# A nanobody against translation initiation factor IF-1

The target is bacterial translation initiation factor IF-1.

Target sequence: MAKEAKIRVEGKVLKVNHDVYEVELPNKAIIMAHVSGQMRMNVIRILPGDTVVVEMSPYDLKRGRITYRK

Starting nanobody, numbered sequentially along the chain: EVQLLESGGGEVQPGGSLRLSCAASGFTISNYFMSWYRQAPGKQREWVSVILNDGSTHYAESVKGRFTISRDNAKNTLYLQMSSLRAEDTAVYYCAKLPLGRGGSDDTGEPYWGQGTLVTVKP

In silico complex, binder last:
């Protein structure tokens, strides 16, 4: 299991639906992301239009994890 | 039609170097995340490296410092410069065009794979 292989990229939040975030990447791909447990514990709000940092696995390119809000 | 044609594989001694090429057609590589993966006999396909559309690069820990991904946009060609090769680098290396969602998500998107090029590092 290659849990340490991560691609970090900035993206723009397009939509928020409960705990699922649609994020547009620089190549115009749209992925579904969830916030990291650390951000959830810190009660960080993320709204459409925000720029976020997303971690993606190269083995699952349809989903990501938001780790930082700029 | 999208095509990815890998070349540059071969036999090499430990510590040696090889440069793999992936000639792309049917799309412009600079618009996509482009990647190398590899698969050793009897093992699962393993991610090696990616170059993002802005030119930034990421590497698996096992190859960091030894491999360099690059591209030549004028030739529409992706490269993998491999150095300090080891026996565990022996594998078929695949060029991949990573999925791009147009106007929405692409939940069924898979990488588009090339045919692969064999790299053998002699023990």
């Amino acid at each position: 299991m290659a849990k340490e292989a991560k691609i970090r990229v900035e993206g723009k939040v397009l939509k928020v639906n409960h705990d699922v975030y649609e994020v547009e990447l620089p190549n115009k791909a749209i992925i579904m992301a969830h916030v990291s447990g650390q951000m959830r514990m810190n009660v960080i709000r993320i709204l459409p239009g925000d720029t976020v940092v997303v971690e993606m696995s190269p083995y699952d390119l349809k989903r990501g994890r938001i780790t930082y809000r700029k | 039609e999208v095509q990815l044609l890998e070349s540059g594989g071969g036999e090499v001694q430990p510590g040696g170097s090889l440069r793999l090429s992936c000639a792309a057609s049917g799309f412009t590589i600079s618009n996509y995340f482009m990647s190398w993966y590899r698969q050793a006999p009897g093992k699962q396909r393993e991610w090696v490296s990616v170059i993002l559309n802005d030119g930034s690069t990421h590497y698996a820990e096992s190859v960091k410092g030894r491999f360099t991904i690059s591209r030549d946009n004028a030739k529409n060609t992706l490269y993998l410069q491999m150095s300090s090769l080891r026996a565990e680098d022996t594998a078929v290396y695949y060029c991949a065009k990573l999925p791009l969602g147009r106007g929405g998500s692409d939940d069924t998107g898979e990488p588009y794979w090339g045919q692969g090029t064999l790299v053998t590092v002699k023990p």

Every structure and every change in binding described here comes from prediction, not from measurement.

## CDR1 and CDR3 around target N27

The first candidate is F33L+S105M. The binder's F33, in CDR1, rests against target N27, while S105 in CDR3 has no lasting contact. With this variant, predicted affinity decreases relative to the starting design, which remains the baseline. No reliable bound arrangement emerges. Leucine may be a poor substitute for the broad aromatic ring, but the two mutations cannot be separated.

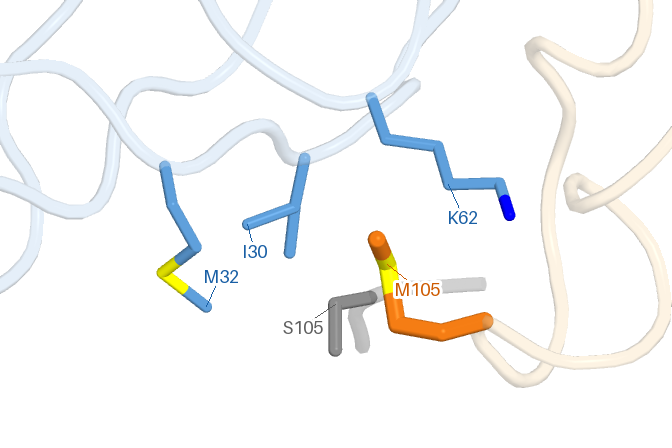
S105M is laid onto the earlier pose near target I30, M32 and K62, with the old side chain gray, the new one orange and target residues blue. These views use one predicted model apiece and draw its polar contacts as dashes; the discussion ignores those that don't recur across predictions.

L100P+G101E alters CDR3, where L100 lies against target N27 and A29, and G101 grazes target A29 and I30. The pair leaves predicted binding essentially unchanged and is not kept. P100 retains the A29 contact, and E101 finds no steady partner. The leucine's contact with N27 therefore seems dispensable.

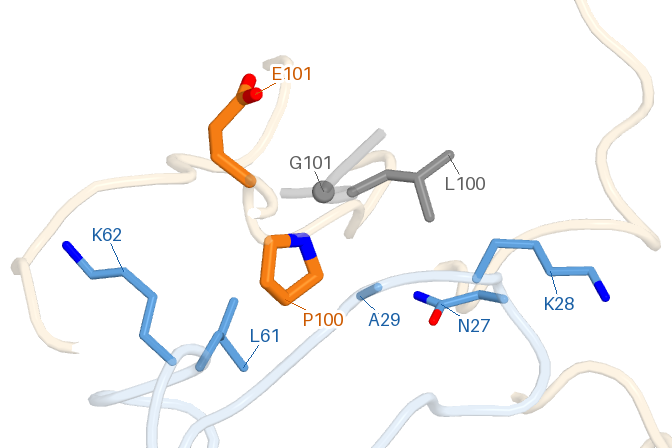
L100P+G101E is shown with target N27, K28, A29, L61 and K62.

## CDR2 and the contacts with target L61

V50L+N53Y+L98D changes three contact residues. In CDR2, V50 meets target I7, while N53 hydrogen-bonds to the backbone of target P26 and touches N27. In CDR3, L98 leans on target L61. The predicted outcome is a large loss of affinity, and the baseline stands. The candidate cannot be placed with confidence. Crowding in CDR2 and a charge beside the nonpolar L61 are both plausible causes.

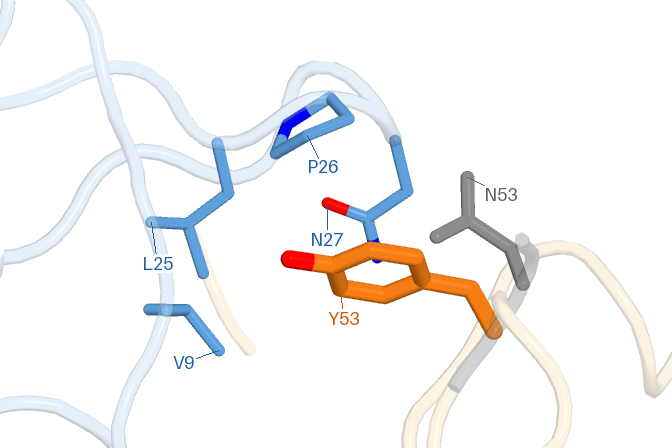
N53Y is shown with target V9, L25, P26 and N27.

In L98M+P99D+S105T, the original L98 and P99 both contact target L61, whereas S105 has no regular partner. If these mutations are engineered into the binder, the target is expected to find it a looser partner, so they are dropped. The bound geometry is uncertain. Aspartate next to a leucine may again be costly, since a carboxylate would shed water without gaining a polar partner.

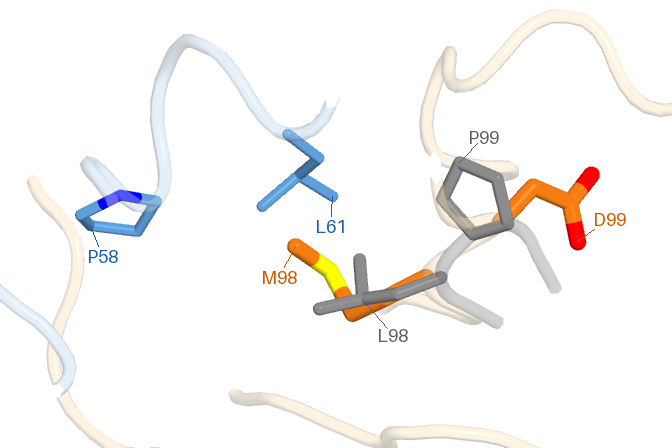
L98M and P99D are shown with target P58 and L61.

## Positions 33 and 53 at the target's P26–N27 loop

N53L+G104L replaces the asparagine that bonds to the target's P26 backbone and touches N27, along with a CDR3 glycine that makes no stable contact. Modelled affinity falls relative to the baseline, which is retained. No dependable pose is found. Leucine's side chain cannot form hydrogen bonds, which may explain the loss, although removing the glycine could also restrict CDR3.

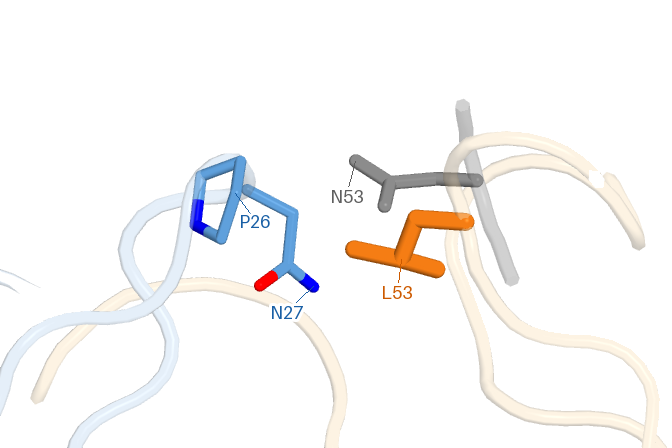
N53L is shown with target P26 and N27.

F33Q alone exchanges the ring beside target N27 for a polar amide. The mutation greatly weakens predicted binding and is discarded. Although the complex is too uncertain to show new contacts, the loss belongs to this one position. Glutamine might look like a natural partner for asparagine, but the site appears to need a large nonpolar surface.

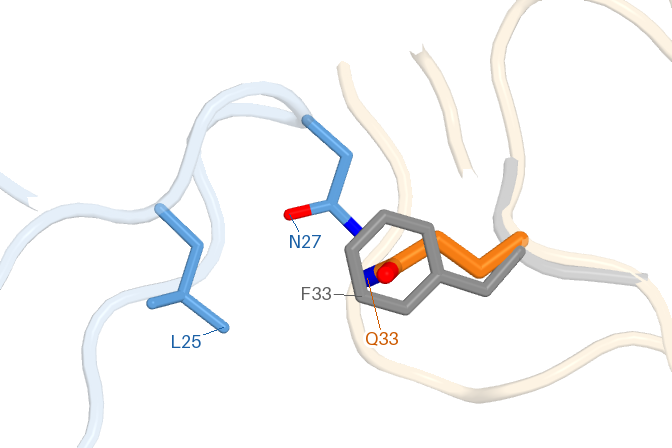
F33Q is laid onto the earlier pose beside target L25 and N27.

N53D+S105G changes the binder's contact with target P26 and N27, together with the unengaged CDR3 serine. The prediction is a loss of affinity, leaving the baseline in place. No clear binding mode results. Aspartate has nearly the shape of asparagine, but it is charged and its side chain cannot donate a hydrogen bond. Either difference could matter, as could a more flexible CDR3.

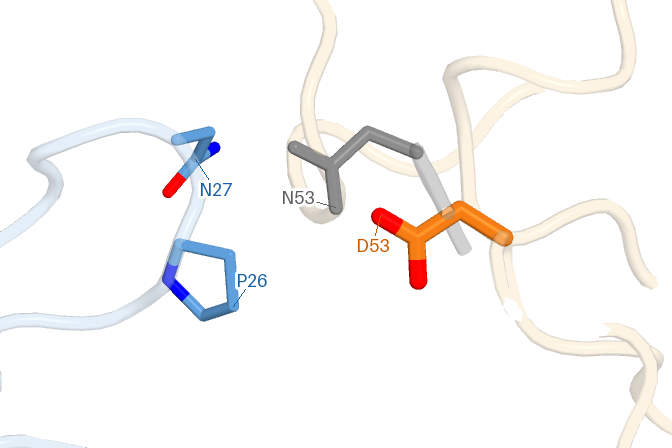
N53D is shown beside target P26 and N27.

F33W enlarges the aromatic ring that meets target N27. With this mutation, the target is predicted to find the binder about as tight a partner as before, and phenylalanine stays. W33 reaches the target's nonpolar I7, V9, L25 and M56, while binder L100 loses its contact with target A29. These changes may offset each other. Set beside glutamine and leucine, tryptophan suggests that position 33 prefers an aromatic ring.

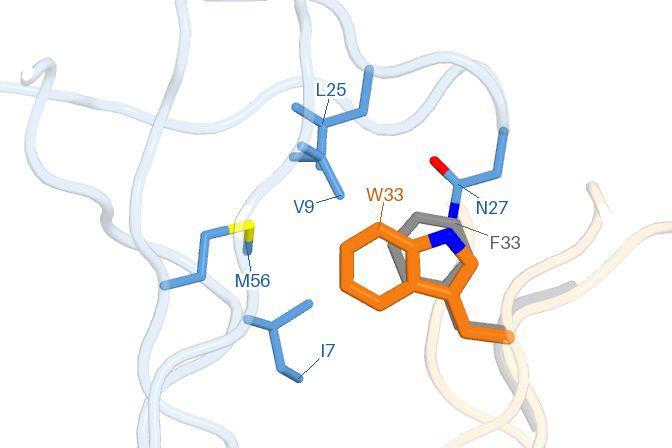
F33W is shown with target I7, V9, L25, N27 and M56.

## CDR3 and the target strand at I7

V50Y+L100W+D106S puts large rings in place of V50, which contacts target I7, and L100, which contacts target N27 and A29. D106 in CDR3 has no consistent partner. Computed affinity drops sharply relative to the baseline, and the candidate is set aside. It has no trustworthy pose, so overcrowding by one or both rings is only an inference.

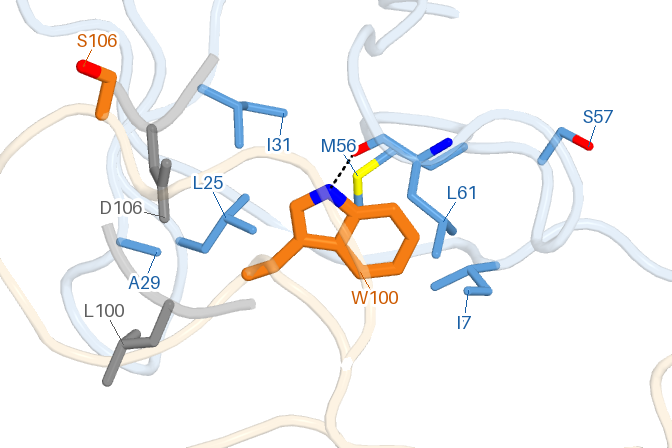
L100W and D106S are shown with target I7, L25, A29, I31, M56, S57 and L61.

P99G removes the CDR3 proline that sits against target L61. The mutation strengthens predicted binding, and this candidate becomes the baseline. G99 only brushes target N27 and A29, so direct contacts do not explain the gain. Glycine allows backbone angles that proline forbids, and may let the loop and its neighbours settle more comfortably on the target.

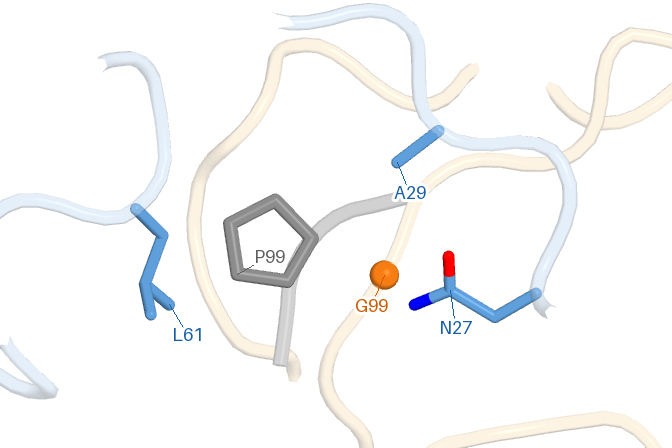
P99G is shown with target N27, A29 and L61.

H58Q+G109P changes a CDR2 histidine that contacts target I7 and a CDR3 glycine that skims target L61 and K62. The predicted outcome is a gain of affinity, and both mutations join the baseline. Q58 lies along target R8 and hydrogen-bonds to its backbone, while P109 rests on target K62. In the binder's framework, Y37 gains contact with target Y59 and W47 with target I7, although binder L52 loses I7. An amide suits a strand's backbone groups, and proline may steady CDR3, so either mutation or both could be responsible.

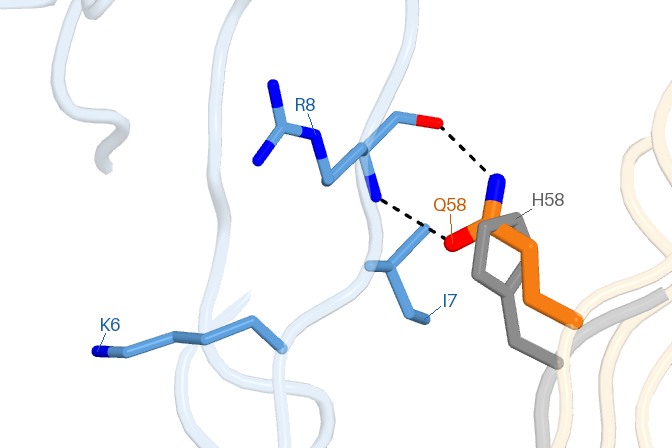
H58Q is shown with target K6, I7 and R8.

## CDR1 and the outer part of CDR3

The next candidate is Y32L+F33T+T108I. In the current baseline, F33 nestles among target V9, L25, P26 and N27. Its neighbour Y32 just reaches N27, and T108 in CDR3 makes no persistent contact. If these mutations are introduced, the target is expected to find a much looser partner, and none is kept. No credible complex emerges. Loss of the F33 ring is the likeliest cause given F33Q, though the other mutations may contribute.

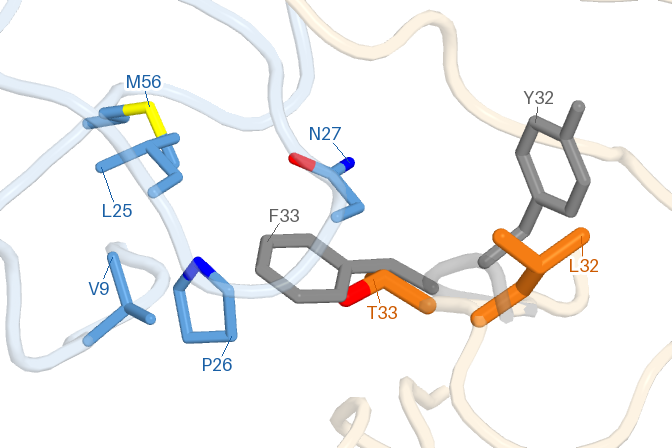
F33T and Y32L are laid onto the earlier pose with target V9, L25, P26, N27 and M56.

D107V replaces a CDR3 aspartate that has no steady hold on the target. Predicted affinity roughly matches the baseline, which stays as it is. The valine finds no partner either, which probably explains why trading a charge for a nonpolar group matters so little here.

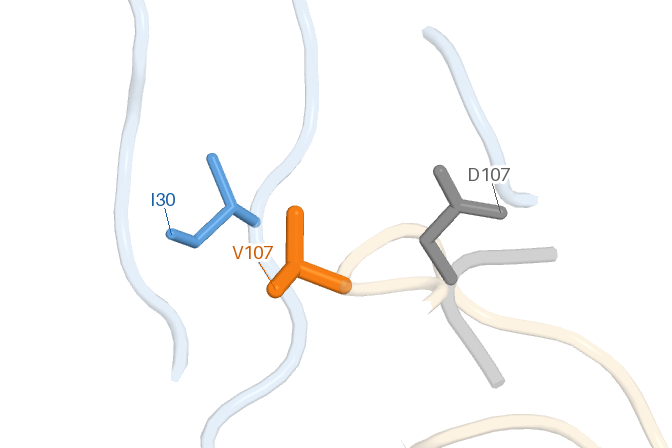
D107V is shown with target I30.

## The target loops at N27 and L61

N53D+R102P alters N53, now resting against target N27, and R102 in CDR3, which lightly touches target K28. The pair weakens modelled binding and is not carried forward. D53 keeps the N27 contact and hydrogen-bonds to that residue's backbone. The backbone of binder N31 also bonds to N27, but F33 loses touch with it. New hydrogen bonds evidently do not guarantee a gain. Both candidates carrying N53D fare worse, which hints that the charge is unwelcome, though neither isolates it.

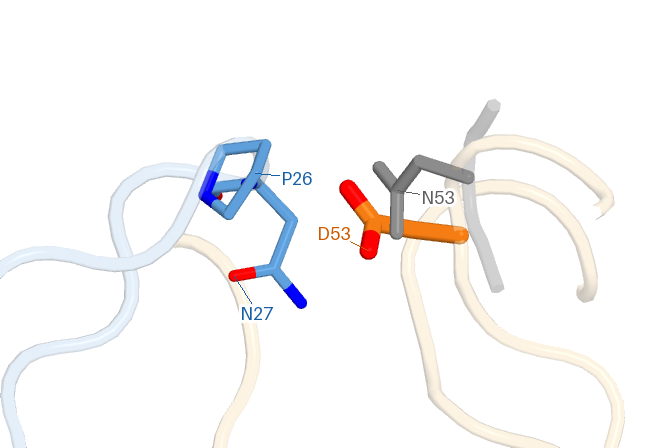
N53D is drawn with target P26 and N27.

L98N puts an amide in place of the CDR3 leucine that meets target L61. A loss of affinity is predicted, so leucine stays. N98 still contacts L61 and its backbone hydrogen-bonds to target N27, but binder P109 parts from target K62. The new bond probably cannot repay that loss and the poorer match between a polar side chain and leucine.

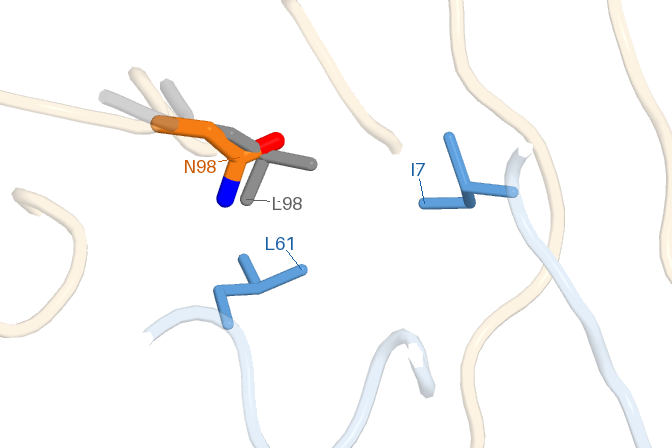
L98N is shown with target I7 and L61.

L52D+P109F changes the CDR2 leucine lying against target V9 and the CDR3 proline lying against target K62. With both mutations built in, the target is predicted to find the binder a far looser partner, and the baseline holds. The candidate's placement is unresolved. A carboxylate facing valine could be costly, and so could a bulky ring where proline constrains the loop.

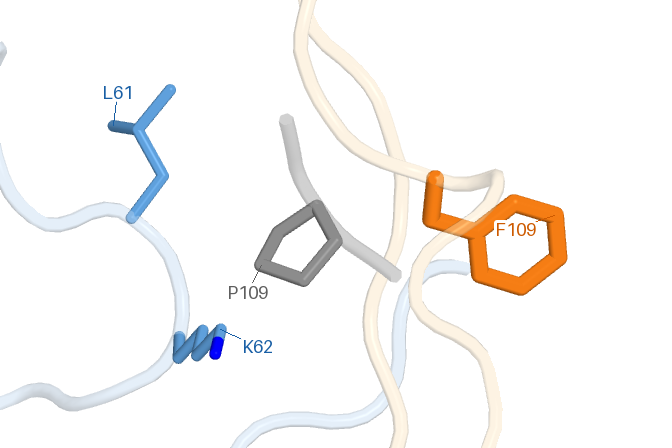
P109F is laid onto the earlier pose beside target L61 and K62.

Y32D+S105R+D107V changes the CDR1 tyrosine that grazes target N27 and two CDR3 residues without stable contacts. Predicted affinity increases relative to the baseline, and all three mutations are kept. D32 hydrogen-bonds to N27, whose amide is a suitable donor for a carboxylate, while R105 and V107 remain unengaged. D107V alone is about neutral, so the new bond is a plausible explanation, but an indirect effect of R105 or of the combination cannot be excluded.

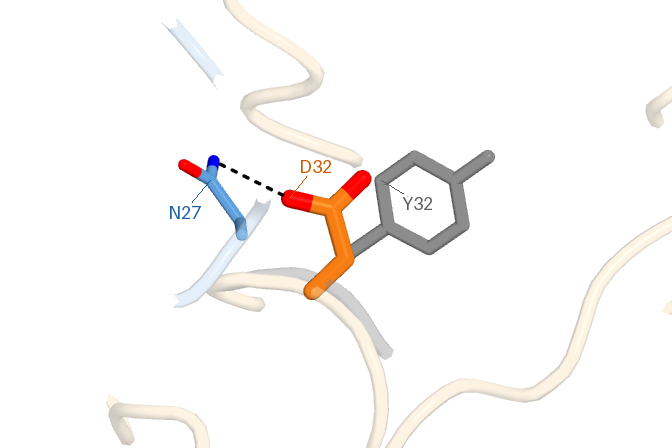
Y32D is shown with target N27.

## The whole interface

The best design overall carries Y32D+H58Q+P99G+S105R+D107V+G109P. It is predicted to bind far better than the starting nanobody, and its interface is modelled with moderate confidence.

Final sequence: EVQLLESGGGEVQPGGSLRLSCAASGFTISNDFMSWYRQAPGKQREWVSVILNDGSTQYAESVKGRFTISRDNAKNTLYLQMSSLRAEDTAVYYCAKLGLGRGGRDVTPEPYWGQGTLVTVKP

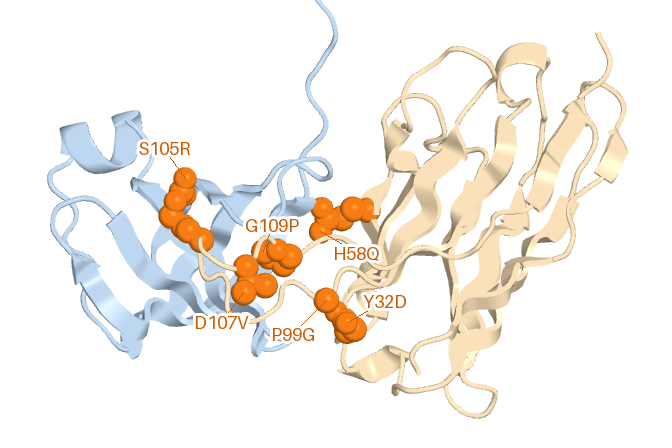
The whole final complex is shown with the target pale blue, the binder pale orange and the side chains that differ from the start as orange spheres.

The predictions favor a nonpolar centre. Binder position 33 calls for an aromatic ring, with phenylalanine covering target V9, L25, P26 and N27, and tryptophan doing about as well where tried. Beside it, V50 and L52 meet target I7 and V9, while L98 and P111 meet target L61. Framework Y37 and W47 supply packing and hydrogen bonds at target P58 and Y59, although no candidate tests them.

Around this centre, the favored polar side chains have specific partners: D32 bonds to target N27, N53 to the backbone of target P26, and Q58 to the backbone of target R8. In CDR3, the predictions favor glycine over proline at 99, and a proline at 109 against target K62. Of these preferences, only G99 is isolated by a single mutation.

The predictions argue against polar replacements at 33 and 98. Less directly, through combined mutations, they also discourage aspartate at 52, 53 or 99, other replacements for N53, larger side chains at 50, and bulky aromatic rings at 100 or 109.